# Antibody Fv variants against the putative N-acetyltransferase YjcF

Target, YjcF from Pseudomonadota (possibly a single domain): MVRNRLGQPLATGRLLTEAPGVGRIGRMAVIRVMRGTQRGADVLKALLAAAWARGDQEVVLSAQRSAAGFYARLGFEERGPDFDEAGIPHVEMVRRR

Starting Fv, with heavy (HC) and light (LC) chains each numbered sequentially: VH: EVQLVQSGAEVKKPGASVKVSCKASGYIFTSISMSWVRQAPGQRLEWMGYIVPISQDPKYNEKFTGRVTITRDTSASTAYMELSSLRSEDTAVYYCARTFRRHSSRGSETSTYWGQGTLVTVSS VL: DIQMTQSPSSLSASVGDRVTITCRASQDIYNNLNWYQQKPGKAPKLLLYYNKRRVSGVPSRFSGSGSGTDYTLTISSLQPEDFATYFCQQILDQRLTFGGGTKVEIK

Computed backbone of the complex, before any changes:
Amino acid sequence: MVRNRLGQPLATGRLLTEAPGVGRIGRMAVIRVMRGTQRGADVLKALLAAAWARGDQEVVLSAQRSAAGFYARLGFEERGPDFDEAGIPHVEMVRRR
Amino acid sequence: EVQLVQSGAEVKKPGASVKVSCKASGYIFTSISMSWVRQAPGQRLEWMGYIVPISQDPKYNEKFTGRVTITRDTSASTAYMELSSLRSEDTAVYYCARTFRRHSSRGSETSTYWGQGTLVTVSS
Amino acid sequence: DIQMTQSPSSLSASVGDRVTITCRASQDIYNNLNWYQQKPGKAPKLLLYYNKRRVSGVPSRFSGSGSGTDYTLTISSLQPEDFATYFCQQILDQRLTFGGGTKVEIK
Repeated sequence: MVRNRLGQPLATGRLLTEAPGVGRIGRMAVIRVMRGTQRGADVLKALLAAAWARGDQEVVLSAQRSAAGFYARLGFEERGPDFDEAGIPHVEMVRRR
Repeated sequence: EVQLVQSGAEVKKPGASVKVSCKASGYIFTSISMSWVRQAPGQRLEWMGYIVPISQDPKYNEKFTGRVTITRDTSASTAYMELSSLRSEDTAVYYCARTFRRHSSRGSETSTYWGQGTLVTVSS
Repeated sequence: DIQMTQSPSSLSASVGDRVTITCRASQDIYNNLNWYQQKPGKAPKLLLYYNKRRVSGVPSRFSGSGSGTDYTLTISSLQPEDFATYFCQQILDQRLTFGGGTKVEIK
């Protein structure tokens, strides 16, 4: 079981703080979500649950454009234009509580 | 294919009002916020306000409180900005811009597509 | 109010030069900063948002850096089409304040 610096359980990834009330699913956790199809959705749901438990009002992540559909099915919405990272188009995605 | 087409240039006298239109195409008009930004000759860009597509509740820069009204007509995919009690310092190019919020409500607006601009000249 | 101070107000450069433009906020804005390019008679064009996120289709010679109150736009090798005015904008709060601009001219 992974825990943040406040001792709160995390499923298997990094839940960071982007701003007050705004959680971020870090790059390593996004990679793990995308590697594990069904297990990836469970990891994401656990990270969302941890964010809500600590009082976050929304959770954000950077998705490769090709993966945006996966996050959209889990209640994330696109924010901002596509941007290039390592030559691959990405988009910011946000899930609200 | 996203296009924002604004109404034509206007010449107004001090004390009058102006209403600039911005017709959107190439996307679902109600899905993305619309902002209004102006630029006086040789000056910096100045945000005036925006309208949230789902609620139609505009937000305004307090500098313009009482003088600016932002509305939309969803059936026409058109946004409007009206500025009243015009003064010579209101002479500027007025832009509409399609904006995305980066965060849910904290002012994190990013303007991705802009209209061509509407010159409003206020002359005595 | 968050004030945005841009420097220099203008500069002259040659094709191929490395150009840097700075933007200072009166308080920490936590990377909530956009960069725009504007050519005479045209609407602004978004280059970068959230400091370092280069919009897809914008040339890789444009990059953003900095943190806290100090941010920089870099053009690594200036091209003829890059002669324009550049603006920063803070997007931390509802004022959405723009910088005063930096005009990049041909030397």

All structures and binding effects are computed rather than measured.

## 1. HC Phe100Arg/Ser104Thr

Predicted binding is reduced for HC Phe100Arg/Ser104Thr relative to the starting Fv, which remains the parent sequence. In CDR-H3, Phe100 rests against target Gly80, while Ser104 hydrogen-bonds to target Glu58. The mutant cannot be placed reliably, so its contacts are unknown. A flexible, charged arginine may cover the exposed backbone of a glycine less well than a flat ring.

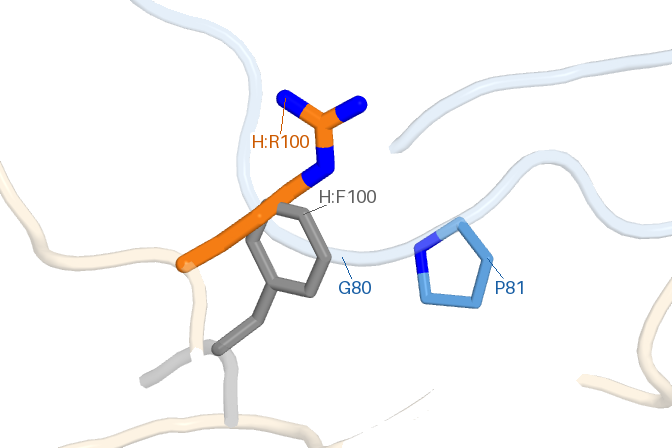
HC Phe100Arg near target Gly80 and Pro81, with the old side chain gray, the new one orange and target residues blue. Here and below, any dashes link polar atoms that lie close in one sampled model; the text follows the consensus of the predictions, so the two can differ.

## 2. HC Arg101Gly/Thr112Val

The HC Arg101Gly/Thr112Val mutant is predicted to bind more weakly, and its position on the target is uncertain. Within the parent's CDR-H3, Arg101 only grazes target Arg79, and Thr112 lies against target Pro81. Glycine may loosen the loop, while valine keeps threonine's shape but lacks its hydroxyl. Either could be responsible.

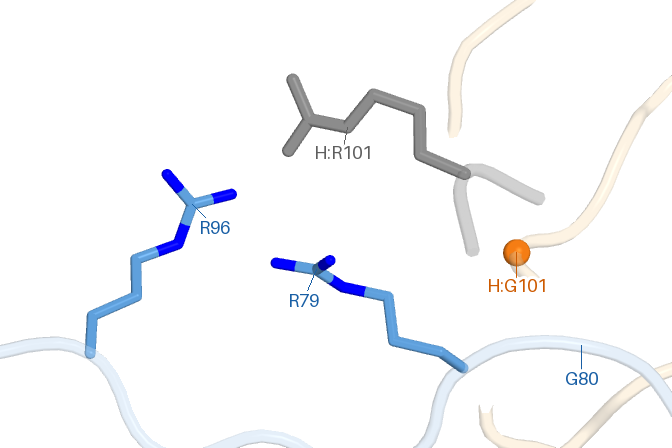
HC Arg101Gly, overlaid on the parent's pose, with target Arg79, Gly80 and Arg96.

## 3. HC Arg102His/Ser104Asn

With HC Arg102His/Ser104Asn, predicted binding is essentially unchanged, and the parent sequence is kept. Arg102 forms salt bridges with target Glu18 and Glu92 but sits near the like-charged target Arg24; histidine makes no stable contact. Asn104 loses the serine's hydrogen bonds to target Glu58, merely brushing it and Val22. These polar contacts may contribute little overall, or relief of repulsion may offset their loss.

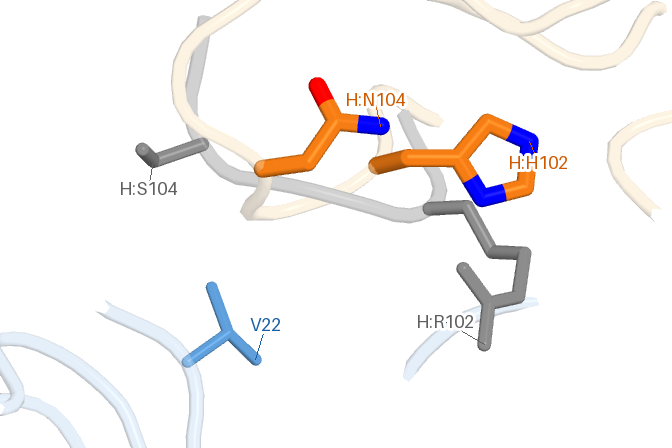
HC Arg102His/Ser104Asn near target Val22, with the parent overlaid on the mutant's pose.

## 4. LC Tyr49His/Arg54Trp

Computed binding goes down with LC Tyr49His/Arg54Trp, and no dependable pose emerges. Framework Tyr49 packs against target Pro81 and Phe83 and hydrogen-bonds to the Pro81 backbone. Arg54, in CDR-L2, pairs backbone to backbone with target Asp84. Histidine offers less hydrophobic surface, and tryptophan removes a positive charge beside an acidic residue.

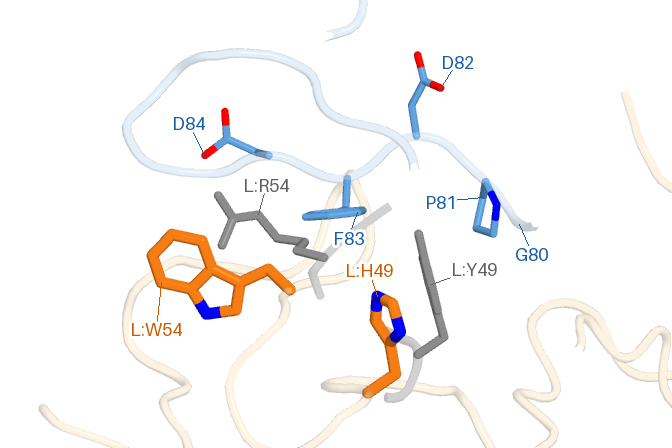
LC Tyr49His/Arg54Trp beside target Gly80 through Asp84.

## 5. LC Tyr49Asn/Arg54Ser

LC Tyr49Asn/Arg54Ser is also less likely to bind, by the model, and again lacks a reliable pose. Asparagine has no ring to lay against target Pro81 and Phe83. Serine could preserve the backbone bond to target Asp84, but offers no complementary charge. The shared loss of the large ring, the arginine or both may explain the results at this pair of positions.

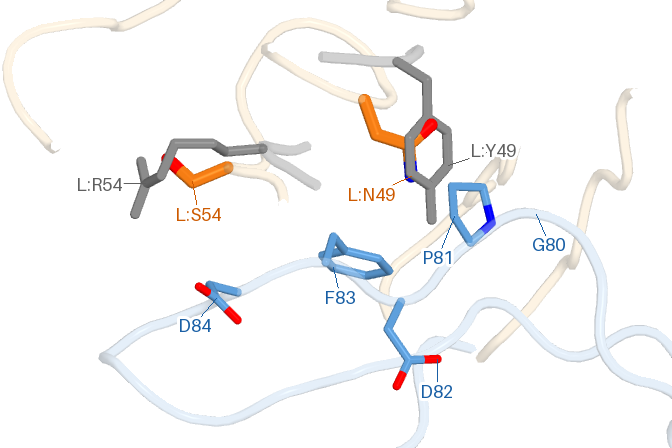
LC Tyr49Asn/Arg54Ser, overlaid on the parent's pose, beside target Gly80 through Asp84.

## 6. LC Tyr49Phe/Ser56Thr

Predicted binding is greatly improved by LC Tyr49Phe/Ser56Thr, which becomes the parent sequence. Phe49 still packs against target Pro81 and Phe83, suggesting that the tyrosine's hydrogen bond is dispensable. In CDR-L2, Thr56 retains the serine's backbone pairing and packing with target Asp82 and its hydrogen bond to Asp84, and adds a bond to the Phe83 backbone. Its branched side chain may hold the hydroxyl in a useful orientation, although neither edit is tested alone.

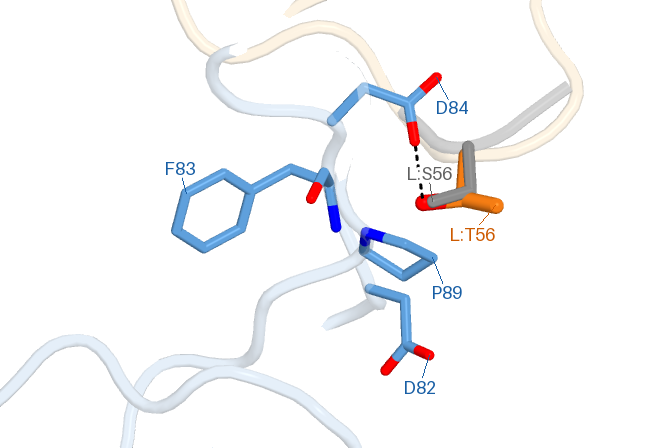
LC Ser56Thr with target Asp82, Phe83, Asp84 and Pro89.

## 7. HC Phe100Leu/Arg102Lys

HC Phe100Leu/Arg102Lys is predicted to be highly damaging. Phe100 now spans target Arg79, Gly80 and Pro81, whereas leucine misses Pro81. Lys102 loses the salt bridges to target Glu18 and Glu92 and a backbone hydrogen bond to Arg79, instead lying against Glu58 and the like-charged Arg79. HC His103 also leaves target Glu18 and Val22. Although LC Thr56 gains a bond to the target Asp82 backbone, CDR-H3 appears less well seated.

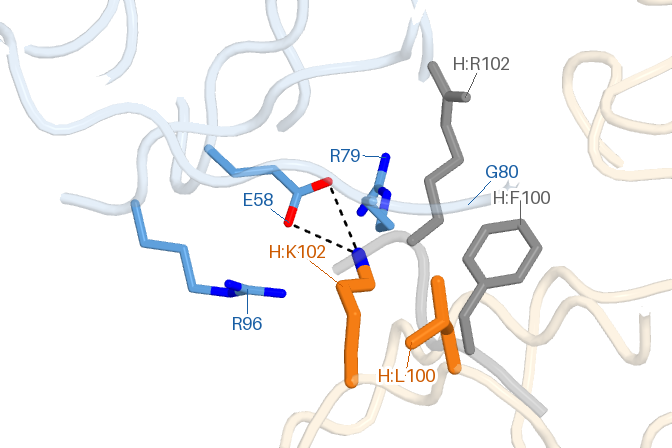
HC Phe100Leu/Arg102Lys near target Glu58, Arg79, Gly80 and Arg96, with the parent overlaid on the mutant's pose.

## 8. HC Ser31Arg and LC Leu92Tyr

Combining HC Ser31Arg with LC Leu92Tyr raises computed binding, and both edits enter the parent sequence. In CDR-H1, Ser31 has no stable contact, while the longer, positive arginine just reaches target Glu77. Position 92, in CDR-L3, makes no lasting contact before or after. LC Thr56 additionally packs against target Pro89. Charge attraction may help, but these modest changes only partly explain the gain.

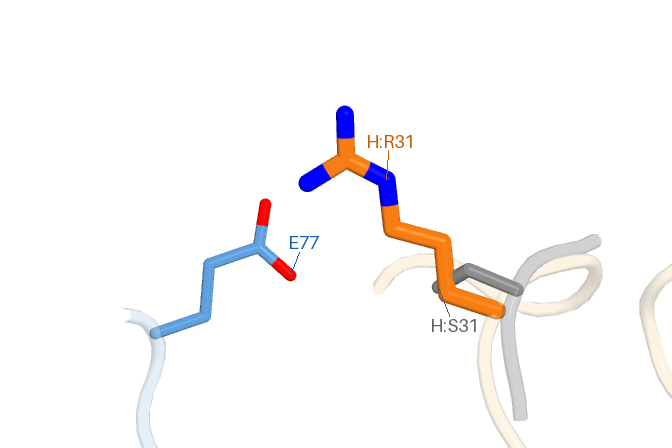
HC Ser31Arg with target Glu77.

## 9. HC Thr112Asn and LC Thr56Lys

The mutant carrying HC Thr112Asn and LC Thr56Lys is predicted to bind much more weakly. Asn112 retains only a glancing contact with target Pro81. Lys56 keeps the backbone pairing with target Asp82, but loses the packing on Asp82 and Pro89 and the hydrogen bonds to Phe83 and Asp84. HC Ser104 gains a backbone bond to target Glu58, without compensating. Despite the nearby acids, position 56 seems to need a compact hydroxyl group more than a positive charge.

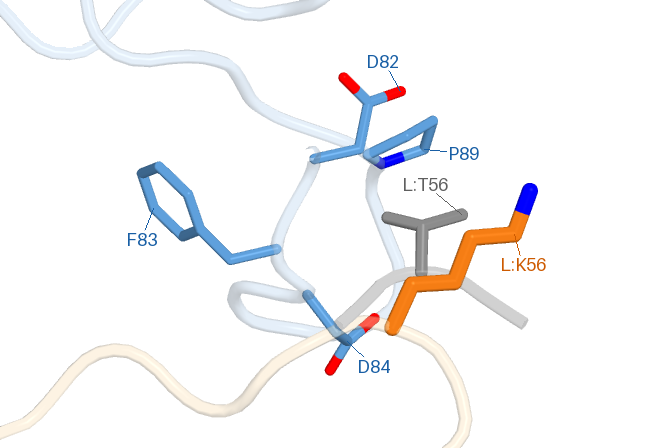
LC Thr56Lys with target Asp82, Phe83, Asp84 and Pro89.

## 10. HC Phe100Ser/His103Lys

Computed binding falls sharply with HC Phe100Ser/His103Lys, leaving no trustworthy pose. In the parent sequence, Phe100 covers target Arg79 and Gly80, and His103 packs against target Glu18 and Val22. Replacing both rings with a small polar residue and a flexible charged one probably removes useful packing surface.

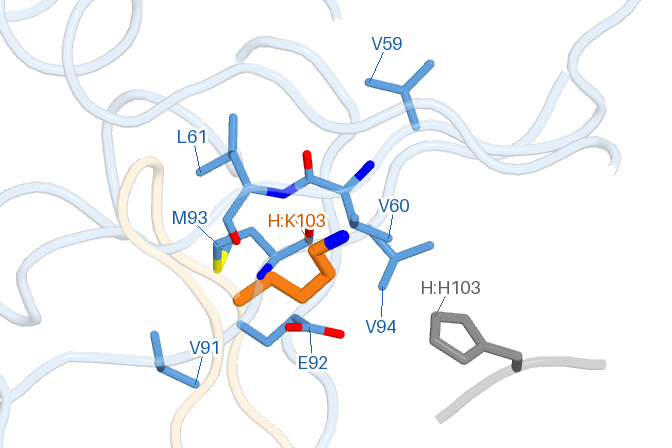
HC His103Lys, overlaid on the parent's pose, with target Val59 through Leu61 and Val91 through Val94.

## 11. HC Phe100Arg and LC Arg54Leu

Pairing HC Phe100Arg with LC Arg54Leu strongly reduces predicted binding, and the complex cannot be modelled with confidence. Arginine at 100 would bring a positive charge near target Arg79, where the ring had packed. LC Arg54 now forms a salt bridge as well as a backbone bond with target Asp84, and leucine cannot supply that charge.

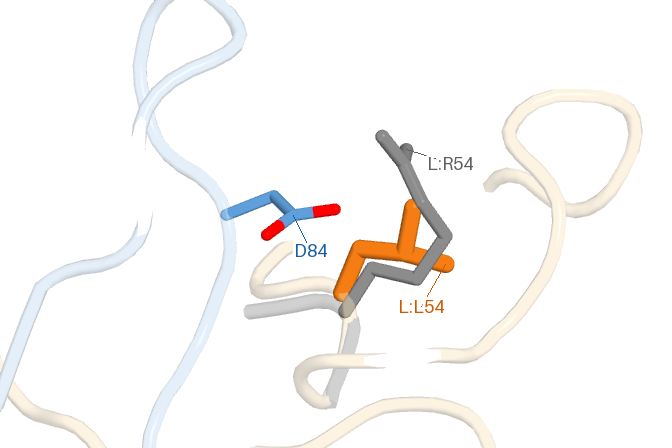
LC Arg54Leu, overlaid on the parent's pose, with target Asp84.

## 12. HC Phe100Leu and LC Thr56Asn

By the model, HC Phe100Leu with LC Thr56Asn is far less likely to bind, and its placement is unresolved. Leucine is hydrophobic but lacks the flat face that Phe100 presents to target Arg79 and Gly80. Asparagine can form hydrogen bonds, yet its geometry may not reproduce those of Thr56 with target Phe83 and Asp84.

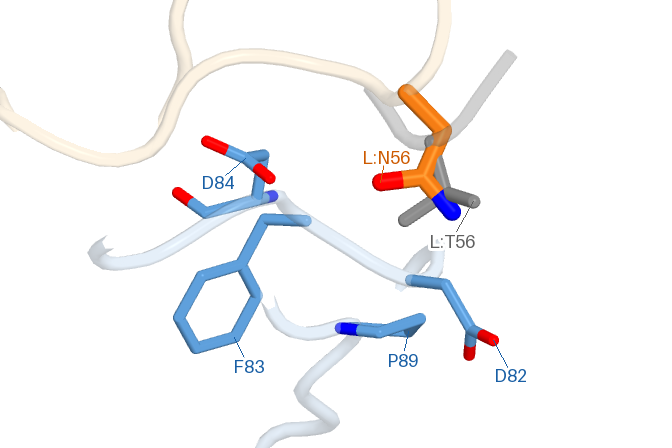
LC Thr56Asn with target Asp82, Phe83, Asp84 and Pro89.

## 13. HC Arg102Asp/His103Arg

HC Arg102Asp/His103Arg lowers predicted binding. Asp102 gives up the salt bridges to target Glu18 and Glu92 and the backbone bond to Arg79, only skimming Arg79 and Glu92. Arg103 exchanges the histidine's packing on target Glu18 and Val22 for proximity to the like-charged Arg96, and LC Thr56 loses contact with target Pro89. Both new charges seem poorly placed on this mixed acidic and basic surface.

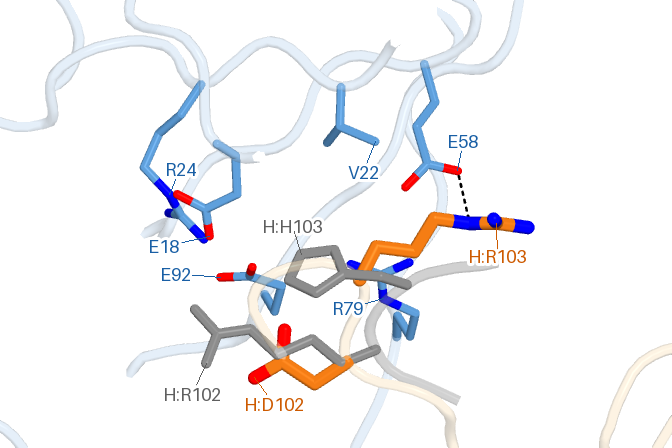
HC Arg102Asp/His103Arg with target Glu18, Val22, Arg24, Glu58, Arg79 and Glu92.

## 14. LC Phe49Tyr/Thr56Ser

LC Phe49Tyr/Thr56Ser, which restores the starting residues, is predicted to bind far more weakly. Tyr49 keeps the ring packing and regains its hydrogen bond to the target Pro81 backbone. Ser56 still engages target Asp82 and Asp84, but loses the Phe83 backbone bond and the Pro89 packing. The reversal supports the value of the Phe49 and Thr56 pair without separating their contributions.

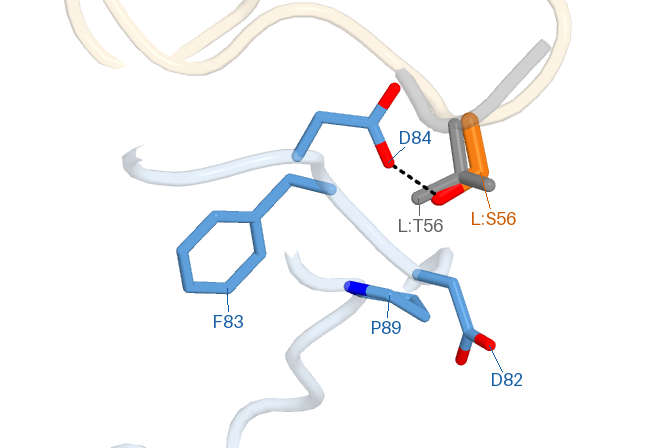
LC Thr56Ser with target Asp82, Phe83, Asp84 and Pro89.

## 15. HC Ser108Gly and LC Tyr30Gly

Together, HC Ser108Gly and LC Tyr30Gly are predicted to be advantageous, and both are retained. Neither position, in CDR-H3 and CDR-L1 respectively, contacts the target stably before or after. HC Arg31 now forms a salt bridge with target Glu77, while HC Arg102 loses both its bridge to target Glu18 and its unfavorable proximity to Arg24. The glycines may let the loops settle differently, but any such effect is indirect.

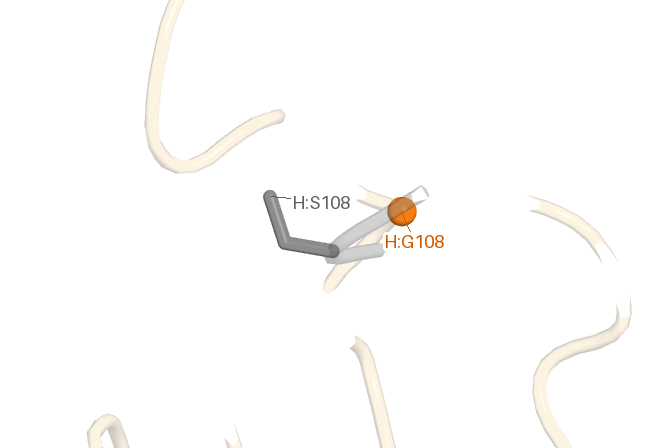
HC Ser108Gly, with no target residue close enough to be drawn.

## What the predictions favor against YjcF

The best design carries HC Ser31Arg/Ser108Gly and LC Tyr30Gly/Tyr49Phe/Ser56Thr/Leu92Tyr. It is predicted to bind much more tightly than the starting Fv, with moderate confidence in the modelled interface.

Final sequence: VH: EVQLVQSGAEVKKPGASVKVSCKASGYIFTRISMSWVRQAPGQRLEWMGYIVPISQDPKYNEKFTGRVTITRDTSASTAYMELSSLRSEDTAVYYCARTFRRHSSRGGETSTYWGQGTLVTVSS VL: DIQMTQSPSSLSASVGDRVTITCRASQDIGNNLNWYQQKPGKAPKLLLFYNKRRVTGVPSRFSGSGSGTDYTLTISSLQPEDFATYFCQQIYDQRLTFGGGTKVEIK

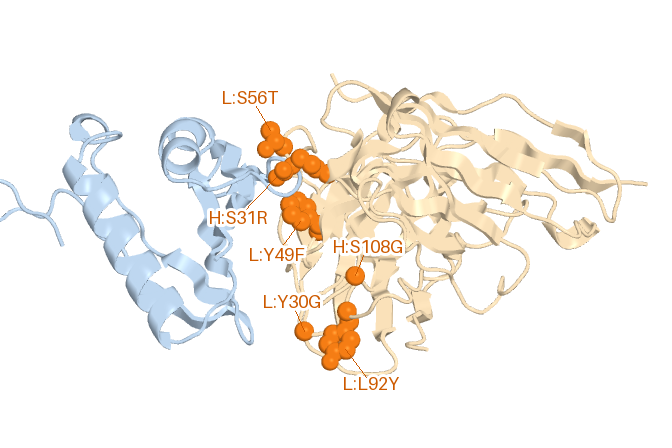
The final complex, with the target pale blue, the binder pale orange and side chains that differ from the start as orange spheres.

The interface centers on the target loop from Arg79 to Asp82 and the following strand. The predictions favor aromatic rings here: HC Phe100 over target Arg79 through Pro81, and LC Phe49 against Pro81 and Phe83, with HC Thr112 also on Pro81. CDR-L2 pairs with the target backbone, favoring a compact, branched hydroxyl residue at LC 56 and arginine at LC 54 opposite Asp84. At the edges, HC Arg31 pairs with target Glu77, LC Arg53 pairs with Glu92, and HC His103 packs against Glu18 and Val22. The salt bridges of HC Arg102 appear less important.

The models disfavor nonaromatic residues at HC 100, smaller polar residues at LC 49, loss of the arginine at LC 54, lysine or asparagine at LC 56, and long positive side chains at HC 103. Because every edit is tested with a partner, these preferences for individual positions remain inferences.